Substitutions in a nanobody against a Bacillales thioredoxin

The target was thiol reductase thioredoxin from Bacillales: MISITTLEQFEEAIRQDKPALVKFQAGWCPDCTRLDMFIGPIQEQFDGYTWYDIDRDVLPEVAEAYDVRGIPSLLVFKDGEKTAHLHSAHAKTPDQVTEFLTSLER

The starting nanobody, numbered sequentially, was: EVQLVESGGGLVQPGGSLTLSCAASGFTVSSFTMAWYRQAPGKKRELVAGVYTDDFIFYMDSVKGRFTISRDNAKNSVYLQMNSLRAEDTAVYYCAAFDSRKDNEAYWGQGTLVTVSS

Folding the sequences together gives this model.
């Protein structure tokens, strides 16, 4: 995953032709640690996205702007616009994340 | 009121053992993700071990095989058994609780000092 640490980097990432998948996280978050243990194969399976991560504590203004209340959260952007949002309550297991991403393919 | 009270820290020689305890009140330990963190001087606080609401257990690589996290629902407590202690395990250890079913709120104990020195 590509780390985003500035607002400028975020704005550039979500405007790329390839859809951006943005994970909001924090290093102290145990659910984020668990997600990191299983996300590798999923990231490889869904390689139609560029995968980014944002530390919510580094860029709280971006988290607030896109209604990121809990972590981890997965947001999808196309052409600078948020098109999907997996809230933290539903981002606990590999199946939850895989089902979310599969649903976006219709 | 949510409270977490750690105990069991102290001074121990390399190769020794300690058991840390975390007594919880104001919530049921089985309903939250419970974790132990540590912070050494000049370093970031790091996740040492966690027990999740579905009983999944995480250990950081450097403590696997030496540390055991456990939850006792009857005593509403969480424990960290630390064996084969090394100087690098010297830190303040914190018990923490997270309500991962909703937007996360973190609750922290006061910390207990573990010093591993000859």
């Amino acid at each position: 995953m590509i780390s985003i640490t500035t607002l400028e980097q975020f704005e550039e990432a979500i405007r790329q032709d390839k859809p951006a998948l943005v994970k909001f996280q924090a290093g102290w978050c145990p659910d984020c640690t668990r997600l990191d243990m299983f996300i590798g194969p999923i990231q490889e399976q869904f390689d139609g996205y560029t995968w980014y991560d944002i530390d919510r504590d580094v860029l709280p203004e971006v988290a607030e702007a896109y209604d990121v209340r809990g972590i981890p959260s997965l947001l999808v952007f196309k052409d600078g616009e948020k098109t999907a949002h997996l809230h933290s309550a539903h981002a606990k297991t590999p199946d939850q994340v895989t089902e979310f991403l599969t649903s976006l393919e219709r | 009121e949510v409270q977490l009270v750690e105990s069991g820290g102290g001074l121990v020689q390399p190769g020794g053992s300690l058991t840390l305890s975390c007594a919880a009140s104001g919530f049921t330990v089985s309903s939250f993700t419970m974790a132990w963190y540590r912070q050494a001087p000049g370093k970031k606080r790091e996740l040492v071990a966690g027990v999740y609401t579905d009983d999944f257990i995480f250990y950081m690589d450097s403590v696997k095989g030496r540390f055991t996290i456990s939850r006792d629902n009857a005593k509403n407590s969480v424990y960290l058994q630390m064996n084969s202690l090394r100087a690098e395990d010297t830190a303040v250890y914190y018990c923490a609780a997270f309500d991962s079913r909703k937007d996360n709120e973190a609750y922290w104990g006061q910390g207990t000092l573990v010093t591993v020195s000859s």

Structures were computed rather than measured, as was every judgment of whether a change strengthened, weakened or preserved binding.

When Y52R, F98I and R101H were introduced, predicted binding became far looser than for the starting nanobody, the initial reference. Binder Tyr52 had hydrogen-bonded to the target's Pro30 backbone and rested against Pro30 and Arg34. Binder Phe98 had covered target Trp28 and Pro30, while Arg101 only grazed target Ala89. The variant could not be placed reliably, but losing two aromatic rings around Pro30 was a plausible cause.

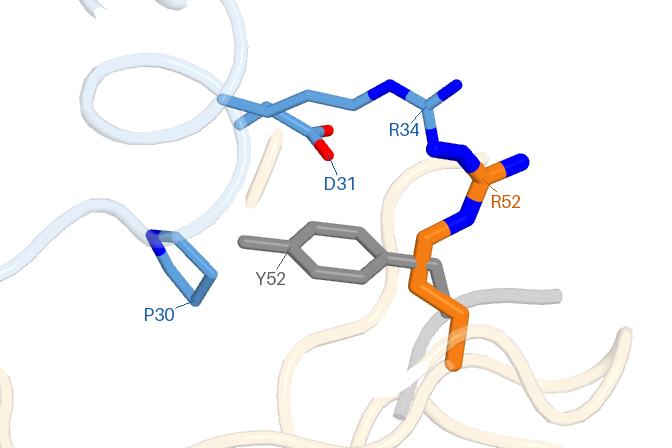
Y52R near target Pro30, Asp31 and Arg34, with the old side chain gray, the new one orange and target residues blue. Each close-up shows one of several predicted models, with close polar atoms joined by dashes; a bond that most other predictions lack is treated as absent in the text.

The verdict on S100R, R101T and D103G was that they seemed to hurt modelled binding badly. In the binder's CDR3, Ser100 and Arg101 had made only glancing contact, whereas Asp103 had touched target Gly70 and formed a salt bridge with Arg69. No dependable pose emerged, so blaming the lost carboxylate was only an inference.

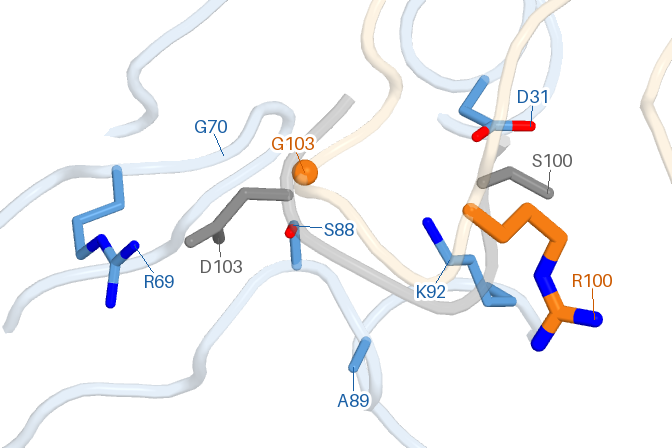
D103G and S100R overlaid on the reference pose, near target Asp31, Arg69, Gly70 and Lys92.

The F98R and S100T variant was predicted to bind far worse. Its placement was uncertain, but threonine was a modest change at a marginal contact. The likelier culprit was arginine, which put a flexible, charged chain where a ring had met target Trp28 and Pro30.

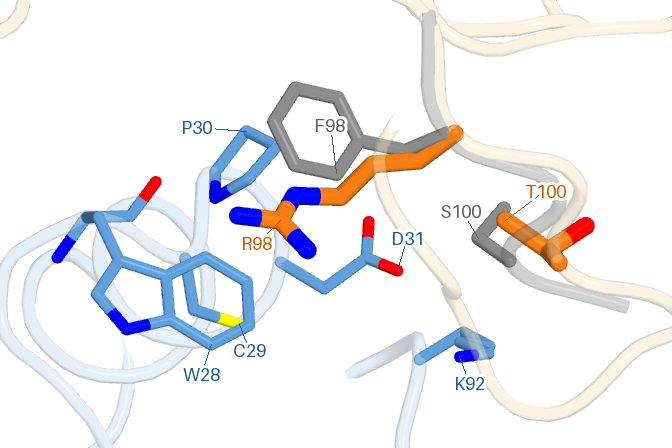
F98R and S100T overlaid on the reference pose, near target Trp28, Pro30 and Lys92.

Introducing F98L and D103N gave much looser computed binding and no trustworthy pose. Leucine kept hydrophobicity but lacked the flat face that had met target Trp28 and Pro30. Asparagine kept aspartate's shape but lacked the charge that had paired with target Arg69. Either loss could have been responsible.

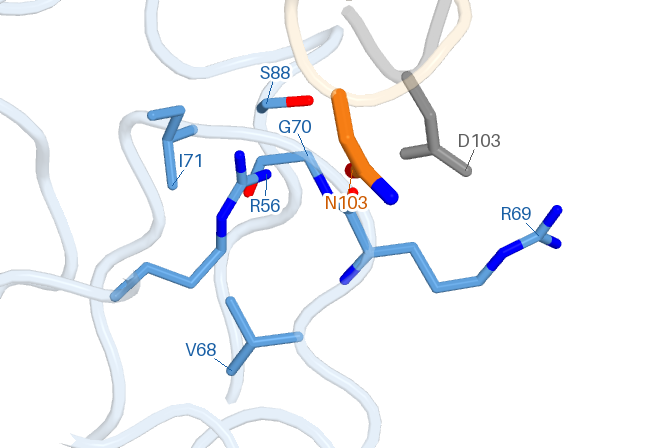
D103N overlaid on the reference pose, near target Arg69, Gly70 and Ser88.

As for S31D with D103E, the pair seemed not to matter for predicted binding, and the reference stayed. Binder position 31 had no stable contact in either form. Glu103 preserved the salt bridge to target Arg69 and added hydrogen bonds to His87 and the Gly70 backbone. A longer acid apparently fitted, though the extra bonds brought no net gain.

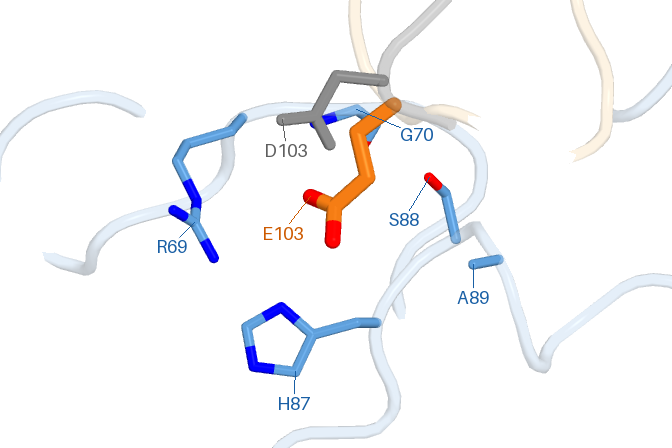
D103E near target Arg69, Gly70 and His87.

The F56S and D103H variant bound far worse in the prediction and had no reliable placement. Serine removed the binder ring that had lain against target Arg34 and Met37, and histidine removed the negative charge facing target Arg69. Both losses may have contributed.

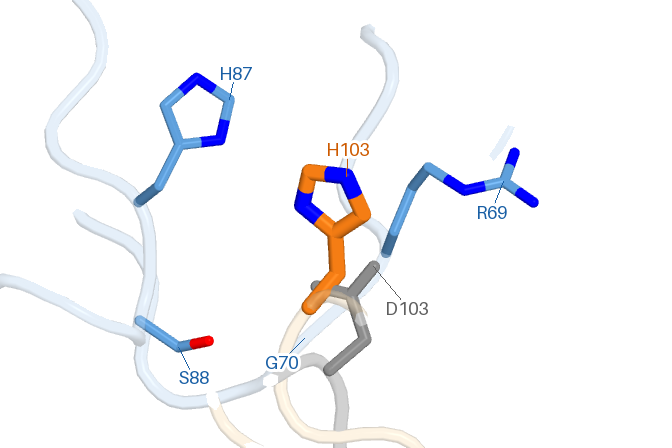
D103H near target Arg69, Gly70, His87 and Ser88.

With S100R, D103W and N104I introduced, expected binding was far looser. Binder Asp103 had paired with target Arg69, and Asn104 had hydrogen-bonded to the target's Ile71 backbone. Bulkier residues and a more positive loop plausibly disrupted that polar arrangement, although no credible pose was available to confirm it.

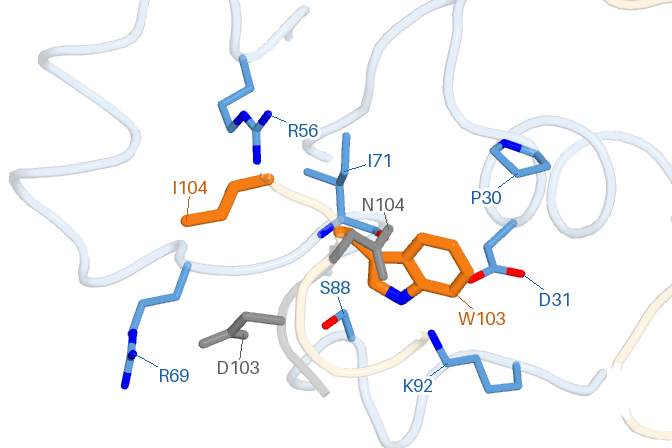
D103W and N104I overlaid on the reference pose, near target Arg69, Ile71 and Ser88.

The assessment of F56L with F98Y was that they seemed to help predicted binding greatly, and this design became the reference. Binder Leu56 kept target Met37 but let go of Arg34, while Tyr98 kept target Pro30 but left Trp28. Other binder residues filled in: Leu47 reached target Trp28, Phe58 reached Pro30, and Tyr52 gained a hydrogen bond to the Arg34 backbone. Binder Asp103 lost its salt bridge to target Arg69. Better overall seating may have explained the gain, but neither substitution could be credited alone.

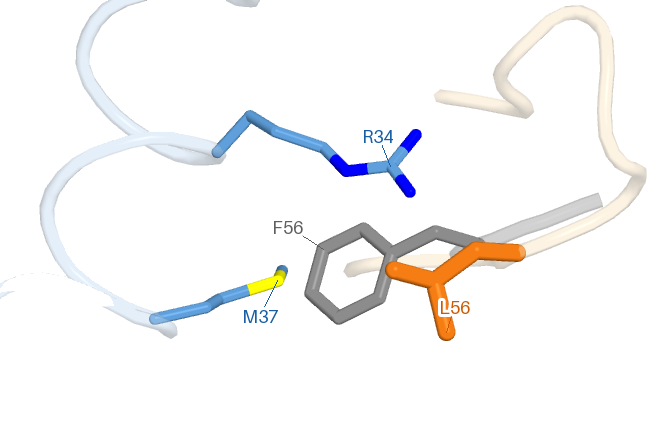
F56L near target Arg34 and Met37, with the earlier binder overlaid on the new pose.

The F58Y and D103L variant was computed to bind far worse than this new reference. Binder Tyr58 retained target Thr33 and Met37 but lost Pro30, and Tyr52 lost its bond to the target's Arg34 backbone. Leu103 still touched target Gly70 but gave up aspartate's hydrogen bonds to Ser88 and the Ala89 backbone, suggesting that packing alone was insufficient there.

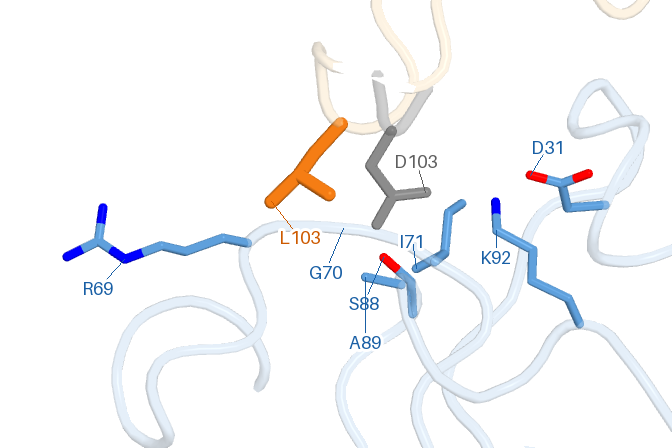
D103L near target Gly70, Ser88 and Ala89.

Introducing Y52F and D103E left predicted binding steady, and neither was kept. Binder Phe52 still lay against target Pro30 and Arg34, though without a hydroxyl to bond to their backbones. Glu103 retained the bonds to target Ser88 and Ala89 and added one to the Gly70 backbone. Preserving the ring and the charge appeared to be enough.

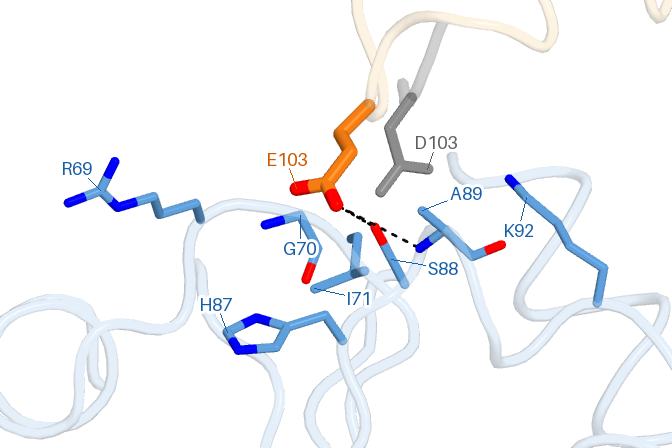
D103E near target Gly70, Ser88, Ala89 and Lys92.

The verdict on F32Y with Y52F was that they seemed to help modelled binding, and both entered the reference. Binder position 32 made no lasting target contact before or after, while Phe52 again kept its packing on target Pro30 and Arg34 and lost the hydrogen bonds. These contacts did not explain the improvement.

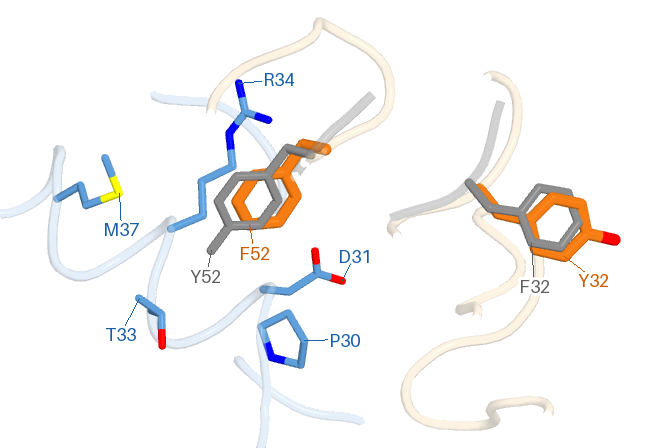
Y52F and F32Y, shown with target Pro30, Thr33 and Arg34.

The I57T and N104E variant was predicted to bind worse. Binder Thr57 brushed target Met37, which Phe58 now also contacted. Glu104 stayed against target Trp28 and Ile71 but exchanged asparagine's hydrogen bond to the Ile71 backbone for a salt bridge with target Arg56. Surface salt bridges often repay little of their desolvation cost, so this may have been a poor trade here.

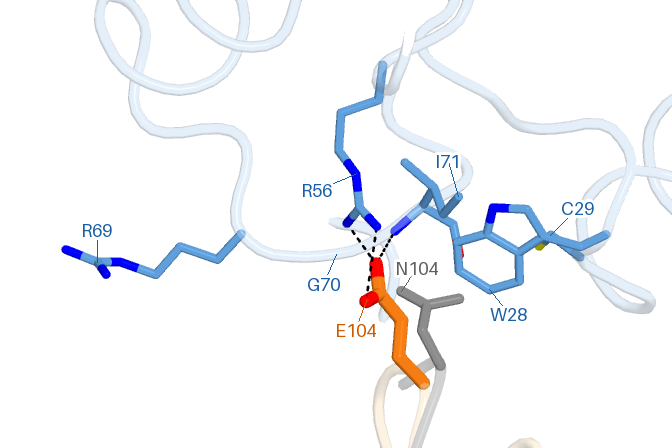
N104E near target Trp28, Arg56 and Ile71.

When S31D, I57T and N104E went in together, computed binding was looser than the reference's. Binder Asp31 found no steady partner, and Thr57 only skimmed target Met37. Glu104 paired with target Arg56 but lost Trp28 and Ile71 altogether. New contacts from binder Phe52 and Phe58 to Met37 apparently did not compensate.

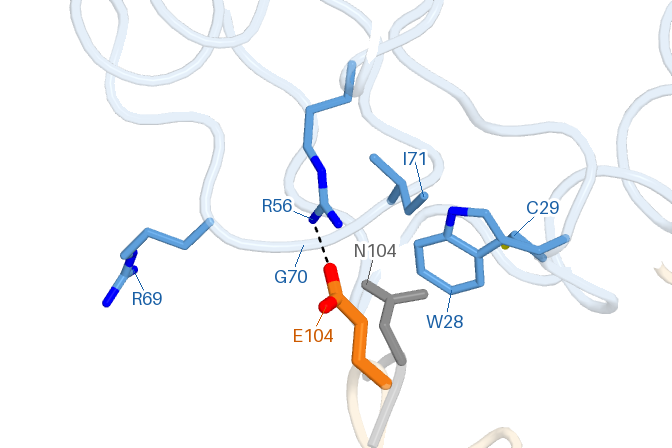
N104E with target Trp28, Arg56, Gly70 and Ile71.

As for K102R with N104E, they seemed to hurt predicted binding. Binder position 102 had no persistent contact either way, and Glu104 gave up target Trp28 and Ile71 without gaining a partner. That loss might have mattered because nothing replaced it.

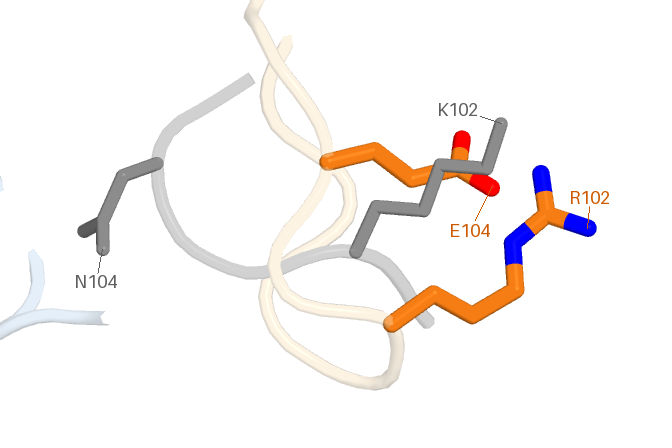
N104E and K102R, with the earlier binder overlaid on the new pose and no target residue close enough to draw.

The F52Y, N104E and E105I variant was predicted to bind better and became the reference. Restored binder Tyr52 again hydrogen-bonded to the target's Pro30 and Arg34 backbones, while neither Glu104 nor Ile105 held a steady contact. Elsewhere in the binder, Tyr98 gained a hydrogen bond to target Asp31, Thr33 met target Pro30, and Phe58 met Met37. Binder Leu47 left Pro30, and Leu56 left Arg34 and Met37. The new hydrogen bonds may have outweighed the contacts lost at position 104, though an indirect effect of E105I could not be excluded.

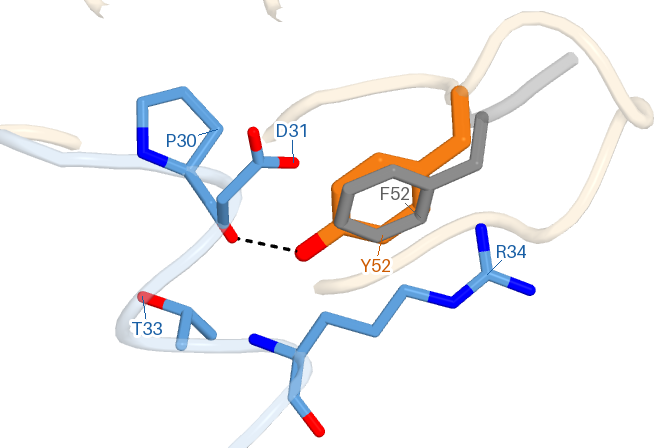
F52Y near target Pro30, Asp31 and Arg34.

Introducing Y52Q, F58V and S100Q made expected binding far looser. Binder Gln52 hydrogen-bonded to target Asp31 and Arg34 but lost the ring's packing and backbone bonds. Val58 touched target Thr33, Arg34 and Met37 but not Pro30. Gln100 kept a bond to target Asp31 but lost the one to Lys92, and binder Tyr98 moved from Asp31 toward Trp28. Despite some new packing by binder Leu47 and Leu56, stripping two rings from around Pro30 was probably too costly.

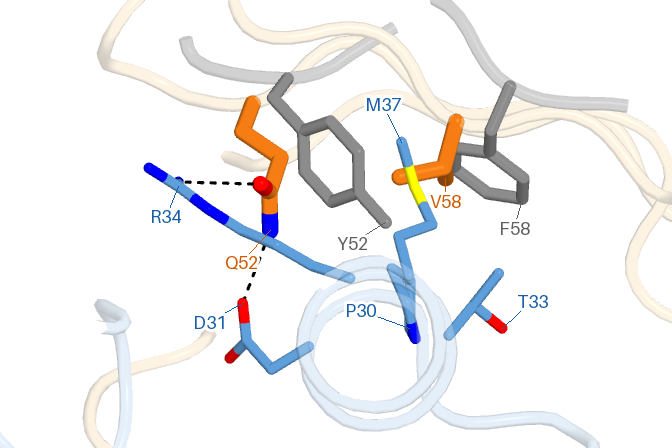
Y52Q and F58V near target Pro30, Asp31, Arg34 and Met37.

The best design overall carried F32Y, F56L, F98Y, N104E and E105I, and was predicted to bind far better than the start: EVQLVESGGGLVQPGGSLTLSCAASGFTVSSYTMAWYRQAPGKKRELVAGVYTDDLIFYMDSVKGRFTISRDNAKNSVYLQMNSLRAEDTAVYYCAAYDSRKDEIAYWGQGTLVTVSS

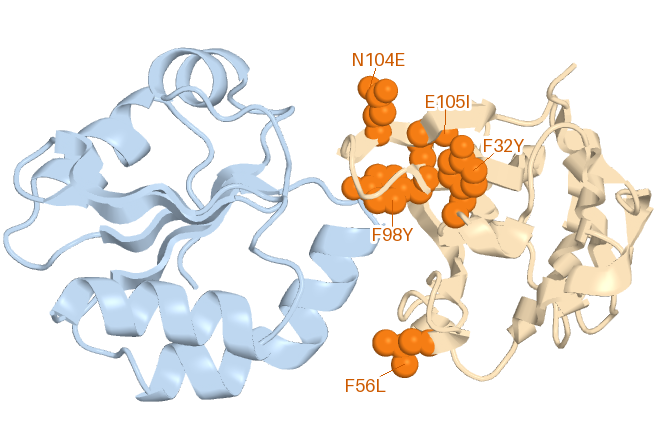
The final complex, with the target pale blue, the binder pale orange and side chains that differ from the start as orange spheres.

The predictions favored a binder that surrounded target Pro30 with aromatic rings at positions 52, 58 and 98. Position 52 accepted tyrosine or phenylalanine, the best design kept phenylalanine at 58, and tyrosine at 98 could also hydrogen-bond to target Asp31. Around that core, binder Ser100 bonded to target Asp31 and Lys92. Binder Thr33 touched Pro30, framework Tyr37 and Leu47 held target Trp28, and Asp54 paired with target Arg34, although these four were never varied.

The predictions also favored an acid at binder position 103, where aspartate finally engaged target Gly70, Ser88 and Lys92, and where glutamate had been tolerated. The changes to avoid were losing that charge or losing the ring at 52 or 98, since every such design was predicted to bind far worse. Because substitutions always came in groups, these preferences were inferred from recurring patterns rather than isolated effects.